The target was the ribosomal processing cysteine protease Prp from Eubacteriales, or possibly one domain of it. The binder, a nanobody, sat at a site where helices rich in charged residues met strands and loops bearing exposed tyrosines. All structures and binding effects here were computed, not measured, and may be mistaken.

Target sequence: MTKITYTEGGVIFSGHADNPIVCHAISAISQMVANYVADNNWGSVLLADGYLEIRDVNEKYCGNDLFKAMSKALEDIEEEYPGNVKIEYR

Starting nanobody: QVQLQESGGGLVQAGGSLRLSCTASGRTSRLAITGWFRQAPGKEREFVATVIRNDDYTDYADSVKGRFTISRDNAKNTVYLQMNSLKPEDTAVYYCAADHYPYTKLPEDFDYWGQGTQVTVSS

Structure prediction before any mutation:
Amino acid sequence: MTKITYTEGGVIFSGHADNPIVCHAISAISQMVANYVADNNWGSVLLADGYLEIRDVNEKYCGNDLFKAMSKALEDIEEEYPGNVKIEYR
Amino acid sequence: QVQLQESGGGLVQAGGSLRLSCTASGRTSRLAITGWFRQAPGKEREFVATVIRNDDYTDYADSVKGRFTISRDNAKNTVYLQMNSLKPEDTAVYYCAADHYPYTKLPEDFDYWGQGTQVTVSS
Repeated sequence: MTKITYTEGGVIFSGHADNPIVCHAISAISQMVANYVADNNWGSVLLADGYLEIRDVNEKYCGNDLFKAMSKALEDIEEEYPGNVKIEYR
Repeated sequence: QVQLQESGGGLVQAGGSLRLSCTASGRTSRLAITGWFRQAPGKEREFVATVIRNDDYTDYADSVKGRFTISRDNAKNTVYLQMNSLKPEDTAVYYCAADHYPYTKLPEDFDYWGQGTQVTVSS
């Protein structure tokens, strides 16, 4: 199961989904957003095995079109593949 | 395509209480956050309170902490703002707002807005 944890300054992706379609979909979305954040110096990105964290995003960027699109896409994946994704809030 | 409808505004004396309601309709399943903003005449719209749809996390402006409480009833698609110990400086039009990102805070980032409800606190 992939766990997605929203925080005030970003989002954390941890674990692995059993379904490889779900794993690849989340990886594509999370890496696209993380790269965009890093390329624009909006925040910091931490990578480790089974772990991606976007953090320290200034509030003027949180809630922009990129993060809204990410949130909507992740909700759609959770709805289509229940039990493969868990969305949490910290 | 989300519509927000506020109710519960009115005239109240200082020290009094009001409860505002915001009912969402339309495609509400992808909303992540709902909150309240207010705007007094000649001032910018300011943050009051927010609540995340699928969690009990709430946030409040410093000026209302301890006096206002935000809550939700997901079965009714309704968010409430209980306003206690009201002061004349709380006089404003109160707007319900909602968005798809759970940590949206700035008014310009909220996609959906109600029409507003007037709260007037007399001294």

Numbering runs sequentially along each chain, without an antibody scheme. Mutated residues are always the nanobody's, and the partners they touch are the target's. Each mutant was built on the running best and compared with it.

The first mutant combined A32L in CDR1 with R53K in CDR2, where neither old residue had a steady contact. The predicted effect was positive, and it became the running best. Leu32 lay against Tyr6 and Glu75, and Lys53 formed a salt bridge with Glu75. Either could have helped by engaging unused surface.

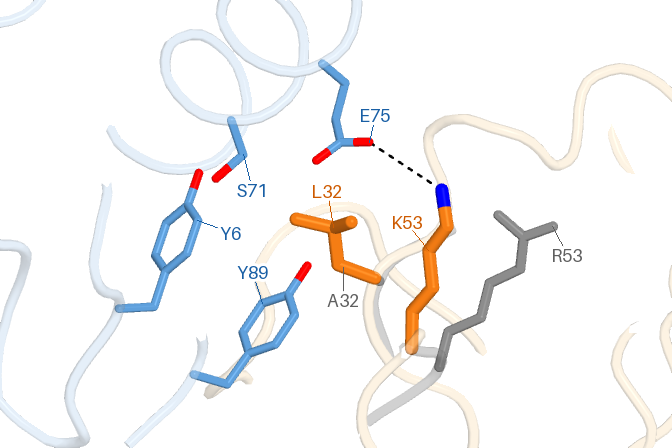
A32L and R53K near target Tyr6, Glu75 and Tyr89, with old side chains gray, new ones orange and target residues blue. These views use one predicted model apiece and draw its polar contacts as dashes; the discussion ignores those that don't recur across predictions.

R30K and L32F altered CDR1, where Arg30 had paired with Asp76 beside the like-charged Lys72, and Leu32 had touched Tyr6 and Glu75. The result was a large predicted loss. Lys30 kept the salt bridge, while Phe32 traded Tyr6 for Tyr89. Lysine may have been a poor substitute for arginine's broad charged group, or the ring too bulky.

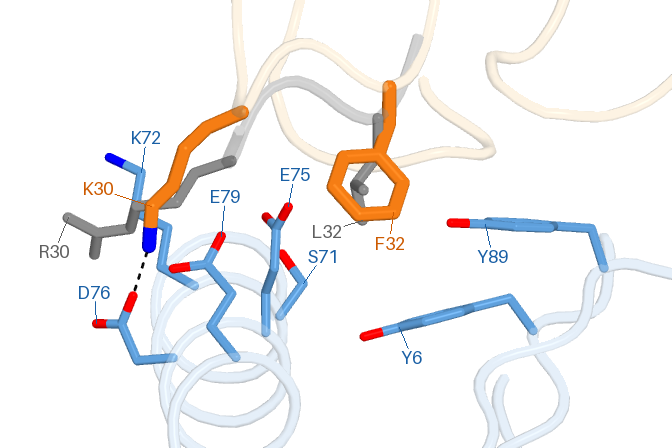
R30K and L32F with target Tyr6, Glu75, Asp76 and Tyr89.

N54R in CDR2 and F110L in CDR3 replaced residues that only grazed Tyr89 and Lys68, respectively. The pair was predicted to be very harmful. Arg54 reached Glu78, but the nanobody's Lys53 lost Glu75, so one salt bridge may have come at another's expense. Leu110 remained peripheral.

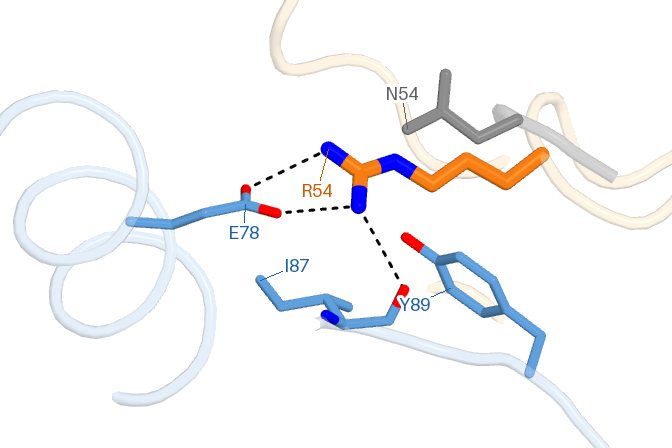
N54R with target Glu78 and Tyr89.

S29D, N54R, Y101L and D109Y came together. Ser29 and Asn54 had been marginal, but in CDR3, Tyr101 had rested on Tyr6, Cys62 and Phe67, and Asp109 had touched Gly63 and made a backbone hydrogen bond to Lys68. A much weaker binder was expected, with no reliable placement on the target. Removing a ring from an aromatic patch was one plausible cause.

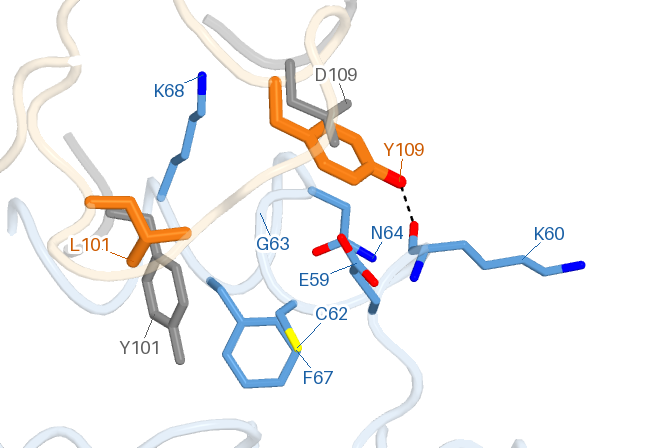
Y101L and D109Y with target Cys62, Gly63, Phe67 and Lys68.

R30Y removed the arginine that paired with Asp76, while I52W enlarged a CDR2 residue lying against Tyr89. The predicted effect was strongly negative, and the binding position became uncertain. Lost charge pairing or crowding by tryptophan could have accounted for it.

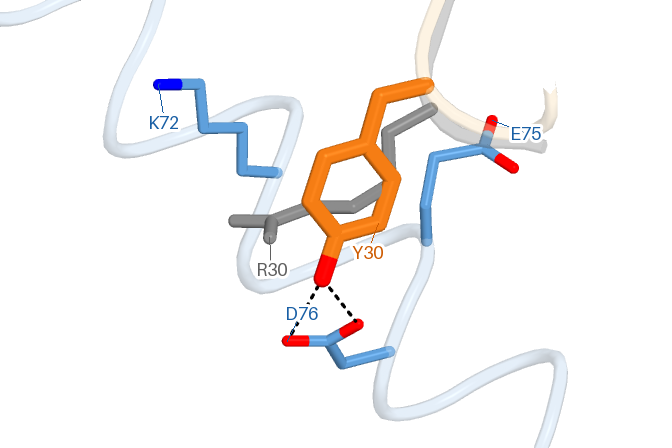
R30Y with target Lys72, Glu75 and Asp76.

Y57I and L106R followed. Tyr57 in CDR2 had leaned on Tyr89 and Arg90, hydrogen bonding to the Tyr89 backbone, and Leu106 in CDR3 had brushed Glu59 and Lys60. This gave a predicted gain, and both were carried forward. Ile57 kept the packing without the hydrogen bond. Arg106 lay along Lys60 and bonded to its backbone, suggesting that a long hydrogen-bond donor suited this edge.

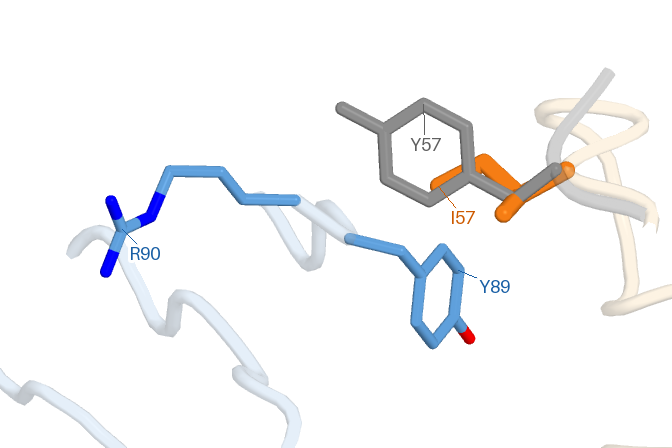
Y57I with target Tyr89 and Arg90.

K53R and Y101H changed the lysine paired with Glu75 and the tyrosine nestled among Tyr6, Cys62, Gly63 and Phe67. A large loss was predicted. Arg53 preserved the salt bridge, and His101 made hydrogen bonds to Ser71 and the Cys62 backbone. Even so, the smaller, more polar ring may have filled the patch less well.

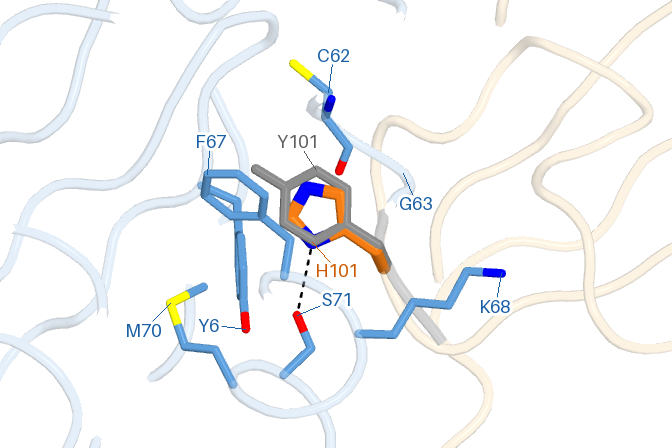
Y101H with target Tyr6, Cys62, Phe67 and Ser71.

The next mutant carried D55G, I57V, D99V and Y103F. Asp55 and Ile57 had contacted Tyr89. In CDR3, Asp99 had paired with Lys68, and Tyr103 had covered Tyr6, Thr7 and Glu8 while bonding to the Arg90 backbone. The set was predicted to be very harmful and yielded no dependable complex. Losing the charge opposite Lys68 was a likely contributor.

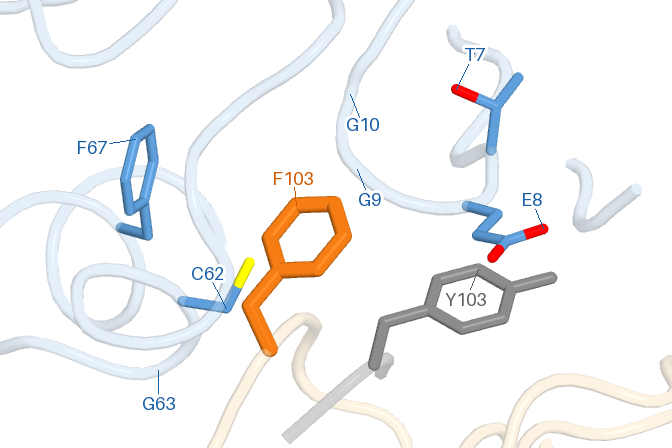
Y103F with target Thr7, Glu8 and Phe67.

S29N, D55K, D109E and F110L altered two fringe residues, along with Asp55 and Asp109, which had hydrogen bonds involving Tyr89 and Lys68. The predicted effect was sharply negative. With no trustworthy structure, the charge reversal at 55 could not be separated from the other changes.

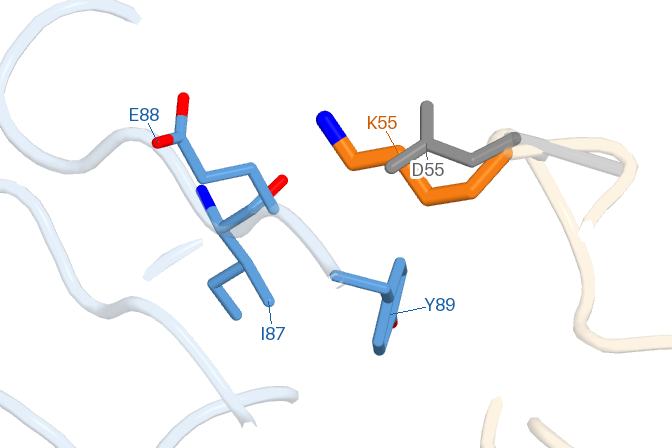
D55K laid onto the earlier design's pose, with target Glu88 and Tyr89.

S29G, P102V, R106Y and D109E were tried together. Ser29 had skimmed Glu75, Pro102 in CDR3 had sat against Tyr6 and Tyr89, and Arg106 and Asp109 had bonded to Lys60 and Lys68. The mutant was expected to bind far more weakly, and its placement was unresolved. Losing proline's rigidity might have loosened CDR3.

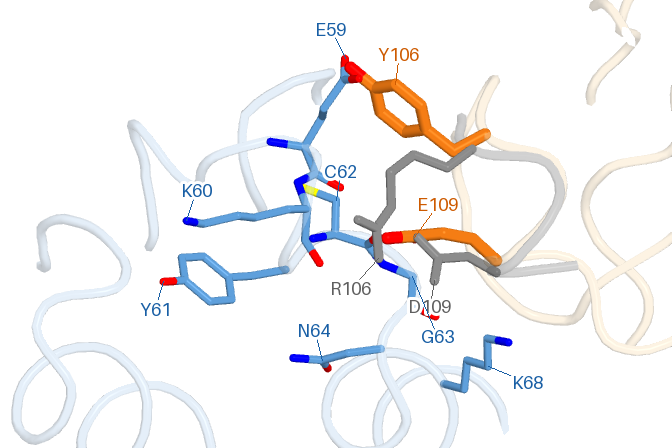
D109E and R106Y laid onto the earlier design's pose, with target Lys60, Gly63 and Lys68.

R27M, D99Y, P102I and D109Y replaced a CDR1 arginine with no steady partner, the proline against the target's tyrosines, and two aspartates engaging Lys68. A heavy predicted loss followed, again without a credible arrangement. Stripping acids from around a lysine could have contributed, as could reshaping the loop.

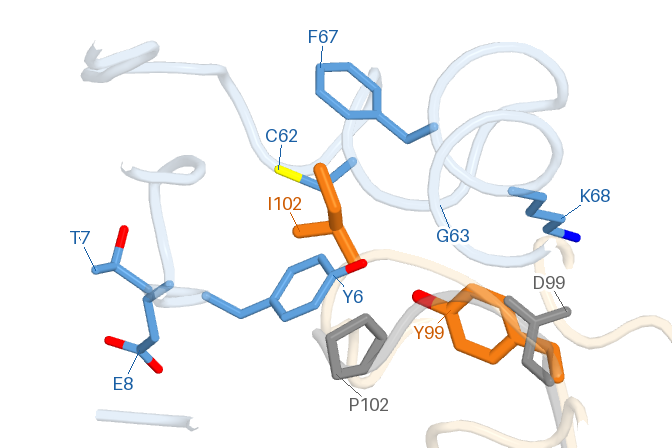
P102I and D99Y laid onto the earlier design's pose, with target Tyr6, Phe67 and Lys68.

Next came L32A, D56S, Y103F and T104L. Leu32 had touched Glu75, Asp56 had no steady partner, Tyr103 had bonded to the Arg90 backbone, and Thr104 had rested on Gly63. The combination was predicted to be helpful and became the running best. Ala32 met Tyr89, and Phe103 still covered Tyr6, Thr7 and Glu8, so the hydroxyl seemed dispensable. Ser56 and Leu104 made little or no contact. The nanobody's Arg30 left Lys72 and gained a salt bridge with Glu79, a possible source of the benefit.

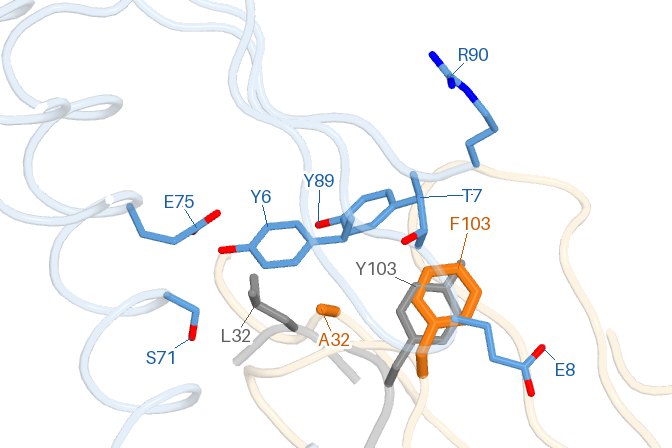
Y103F and L32A with target Tyr6, Thr7, Glu8 and Tyr89.

A32L and I52V changed two residues lying against Tyr89. The predicted effect was negative. Val52 held that contact, but Leu32 faced Tyr6 and Glu75 instead, and the nanobody's Arg30 lost Glu79 and returned to Lys72. That shift may have mattered, though neither mutation was isolated.

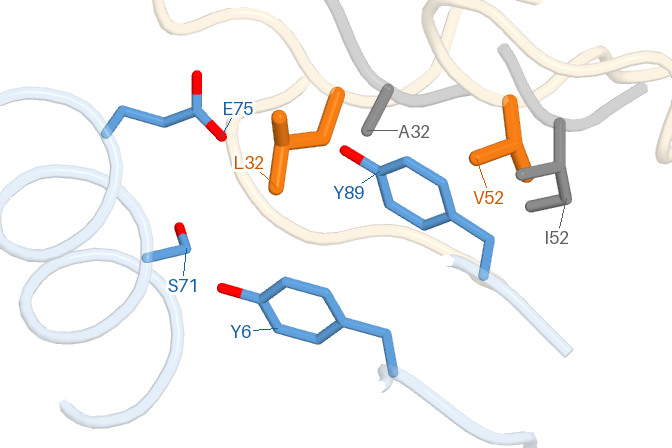
A32L and I52V with target Tyr6, Glu75 and Tyr89.

R30S removed the arginine pairing with Asp76 and Glu79, while A32L enlarged the alanine beside Tyr89. This mutant was expected to be a far weaker binder. Leu32 touched Glu75, which Ser30 scarcely reached. The lost salt bridges were the likeliest cause, since serine offered no charge to these acids.

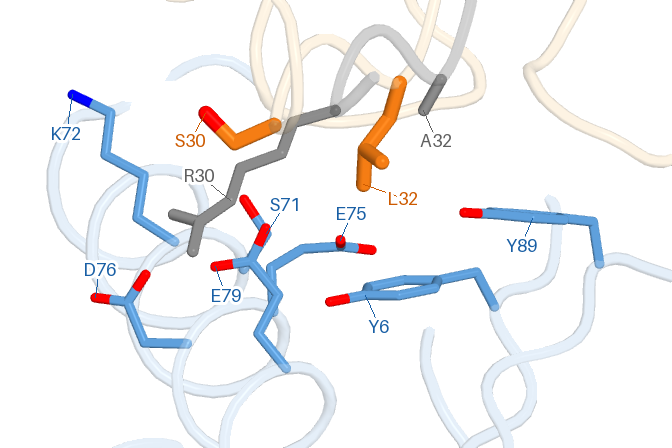
R30S and A32L with target Glu75, Asp76, Glu79 and Tyr89.

D109E and D111N altered CDR3, where Asp109 had touched Gly63 and bonded to Lys68, and Asp111 had formed a salt bridge with the same lysine. Together they gave a large predicted loss. Glu109 retained the backbone bond but left Gly63, and neutral Asn111 hardly met Lys68. Both length and charge may have mattered here.

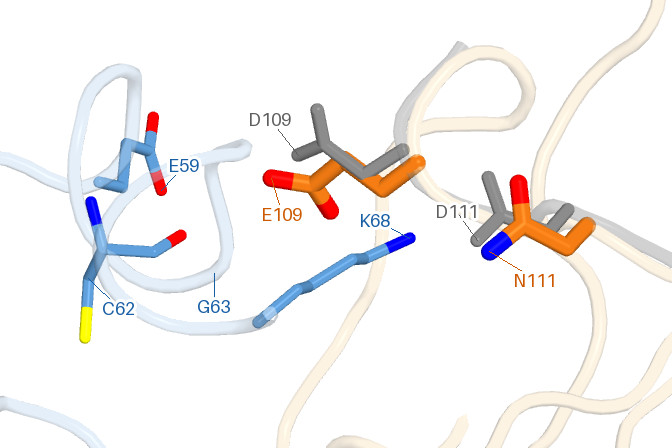
D109E and D111N with target Gly63 and Lys68.

I52V shortened a residue against Tyr89, and N54D added charge at a position with no steady contact. The pair was predicted to be harmless but no help, and was not kept. Both new residues touched Tyr89. The nanobody's Arg30 lost Glu79 while its Arg27 gained Asp76, perhaps an even trade.

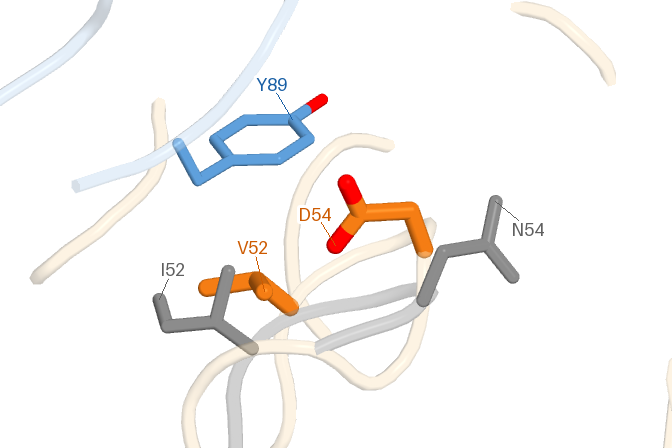
I52V and N54D with target Tyr89.

I57W, Y101F, F103I and D109Y were combined. Ile57 had touched Tyr89 and Arg90, Tyr101 and Phe103 had shared Tyr6 among other partners, and Asp109 had engaged Gly63 and Lys68. The predicted effect was strongly negative. Trp57 moved to Glu8, Phe101 lost Tyr6, and Ile103 reached Gly10 and Cys62. Tyr109 spread across Lys60 and Cys62 to Asn64, perhaps displacing the nanobody's Arg106, which lost its bond to Lys60. The added contacts apparently did not compensate.

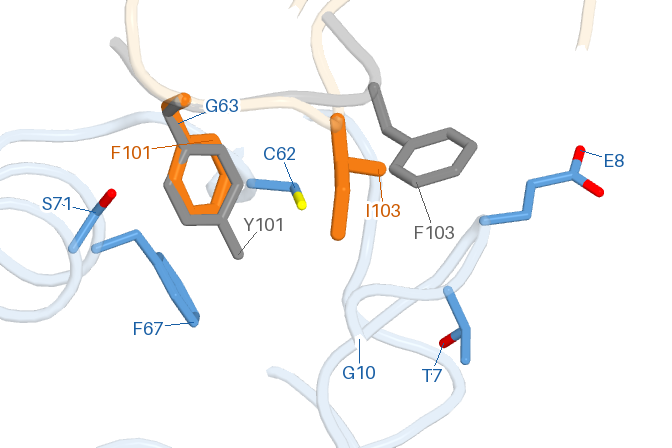
Y101F and F103I with target Thr7, Glu8, Cys62 and Phe67.

A32L was paired with D55G, replacing an alanine against Tyr89 and an aspartate that now only grazed it. Predicted binding was about unchanged, and the running best stayed. Leu32 touched Tyr6 and Glu75, and Gly55 had no steady partner. The nanobody's Arg30 again lost Glu79, so that salt bridge alone did not seem decisive.

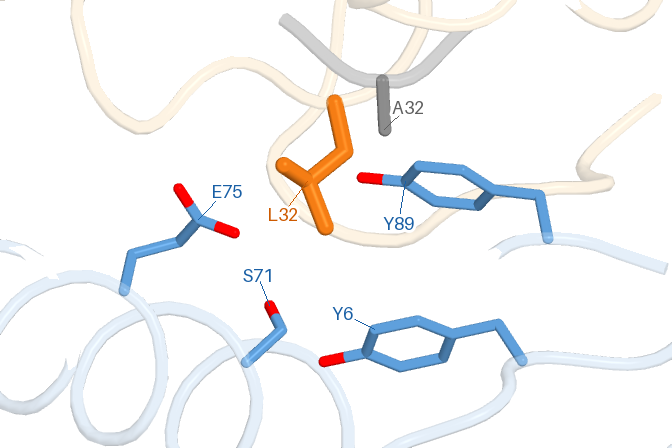
A32L with target Tyr6, Glu75 and Tyr89.

Y101R and F103Y changed the ring against Tyr6, Phe67, Lys68 and Ser71, and the ring over Tyr6, Thr7 and Glu8. They were predicted to be very harmful, leaving no convincing binding position. Tyr103 had been tolerated earlier, so suspicion fell on Arg101, a positive charge in an aromatic patch beside Lys68.

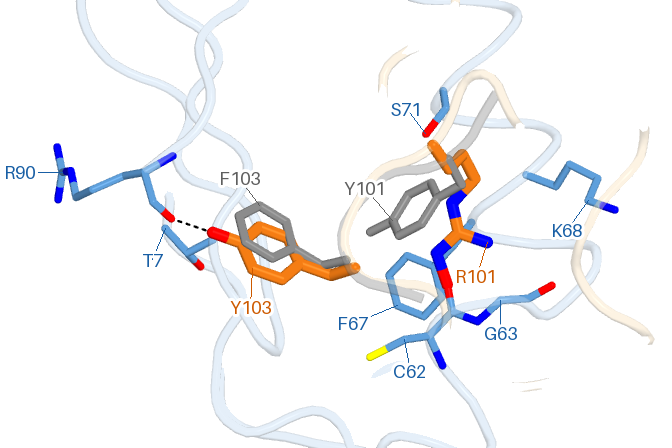
Y101R and F103Y with target Thr7, Phe67, Lys68 and Arg90.

The best design overall carried R53K, D56S, Y57I, Y103F, T104L and L106R, with position 32 back at alanine. It was expected to be a much stronger binder than the start, and its interface was modelled with confidence.

Final nanobody: QVQLQESGGGLVQAGGSLRLSCTASGRTSRLAITGWFRQAPGKEREFVATVIKNDSITDYADSVKGRFTISRDNAKNTVYLQMNSLKPEDTAVYYCAADHYPFLKRPEDFDYWGQGTQVTVSS

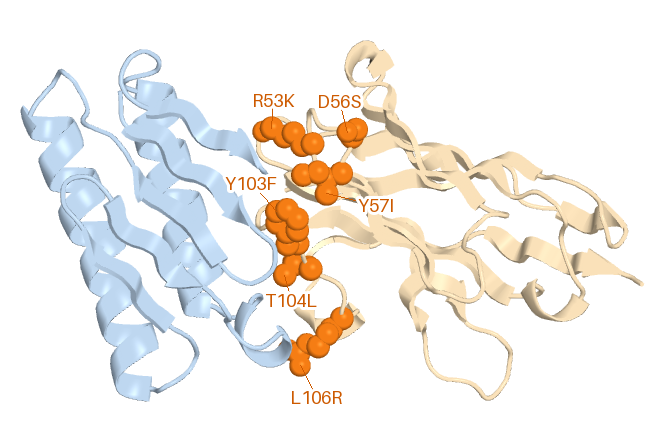
The whole final complex, with the target pale blue, the nanobody pale orange and side chains that differ from the start as orange spheres.

The predictions favored a nanobody whose CDR3 covered the target's Tyr6 and Phe67 region with tyrosine at 101, proline at 102 and an aromatic ring at 103. They favored aspartates at 99, 109 and 111 around the target's Lys68, arginine at 30 facing its Asp76 and Glu79, and arginine at 106 along its Lys60. Modest hydrophobic side chains at 32, 52 and 57 suited the target's Tyr89 region, though leucine's value at 32 depended on context.

Every mutant that replaced the nanobody's Arg30, Asp99, Tyr101, Pro102, Asp109 or Asp111 gave a large predicted loss, as did those with large aromatics at 32 or 52, or tryptophan at 57. Mutations always came in groups, so these were patterns rather than isolated effects. On balance, the predictions favored preserving the aromatic core and the charge pairing, avoiding extra bulk near the target's Tyr89, and making adjustments at the rim.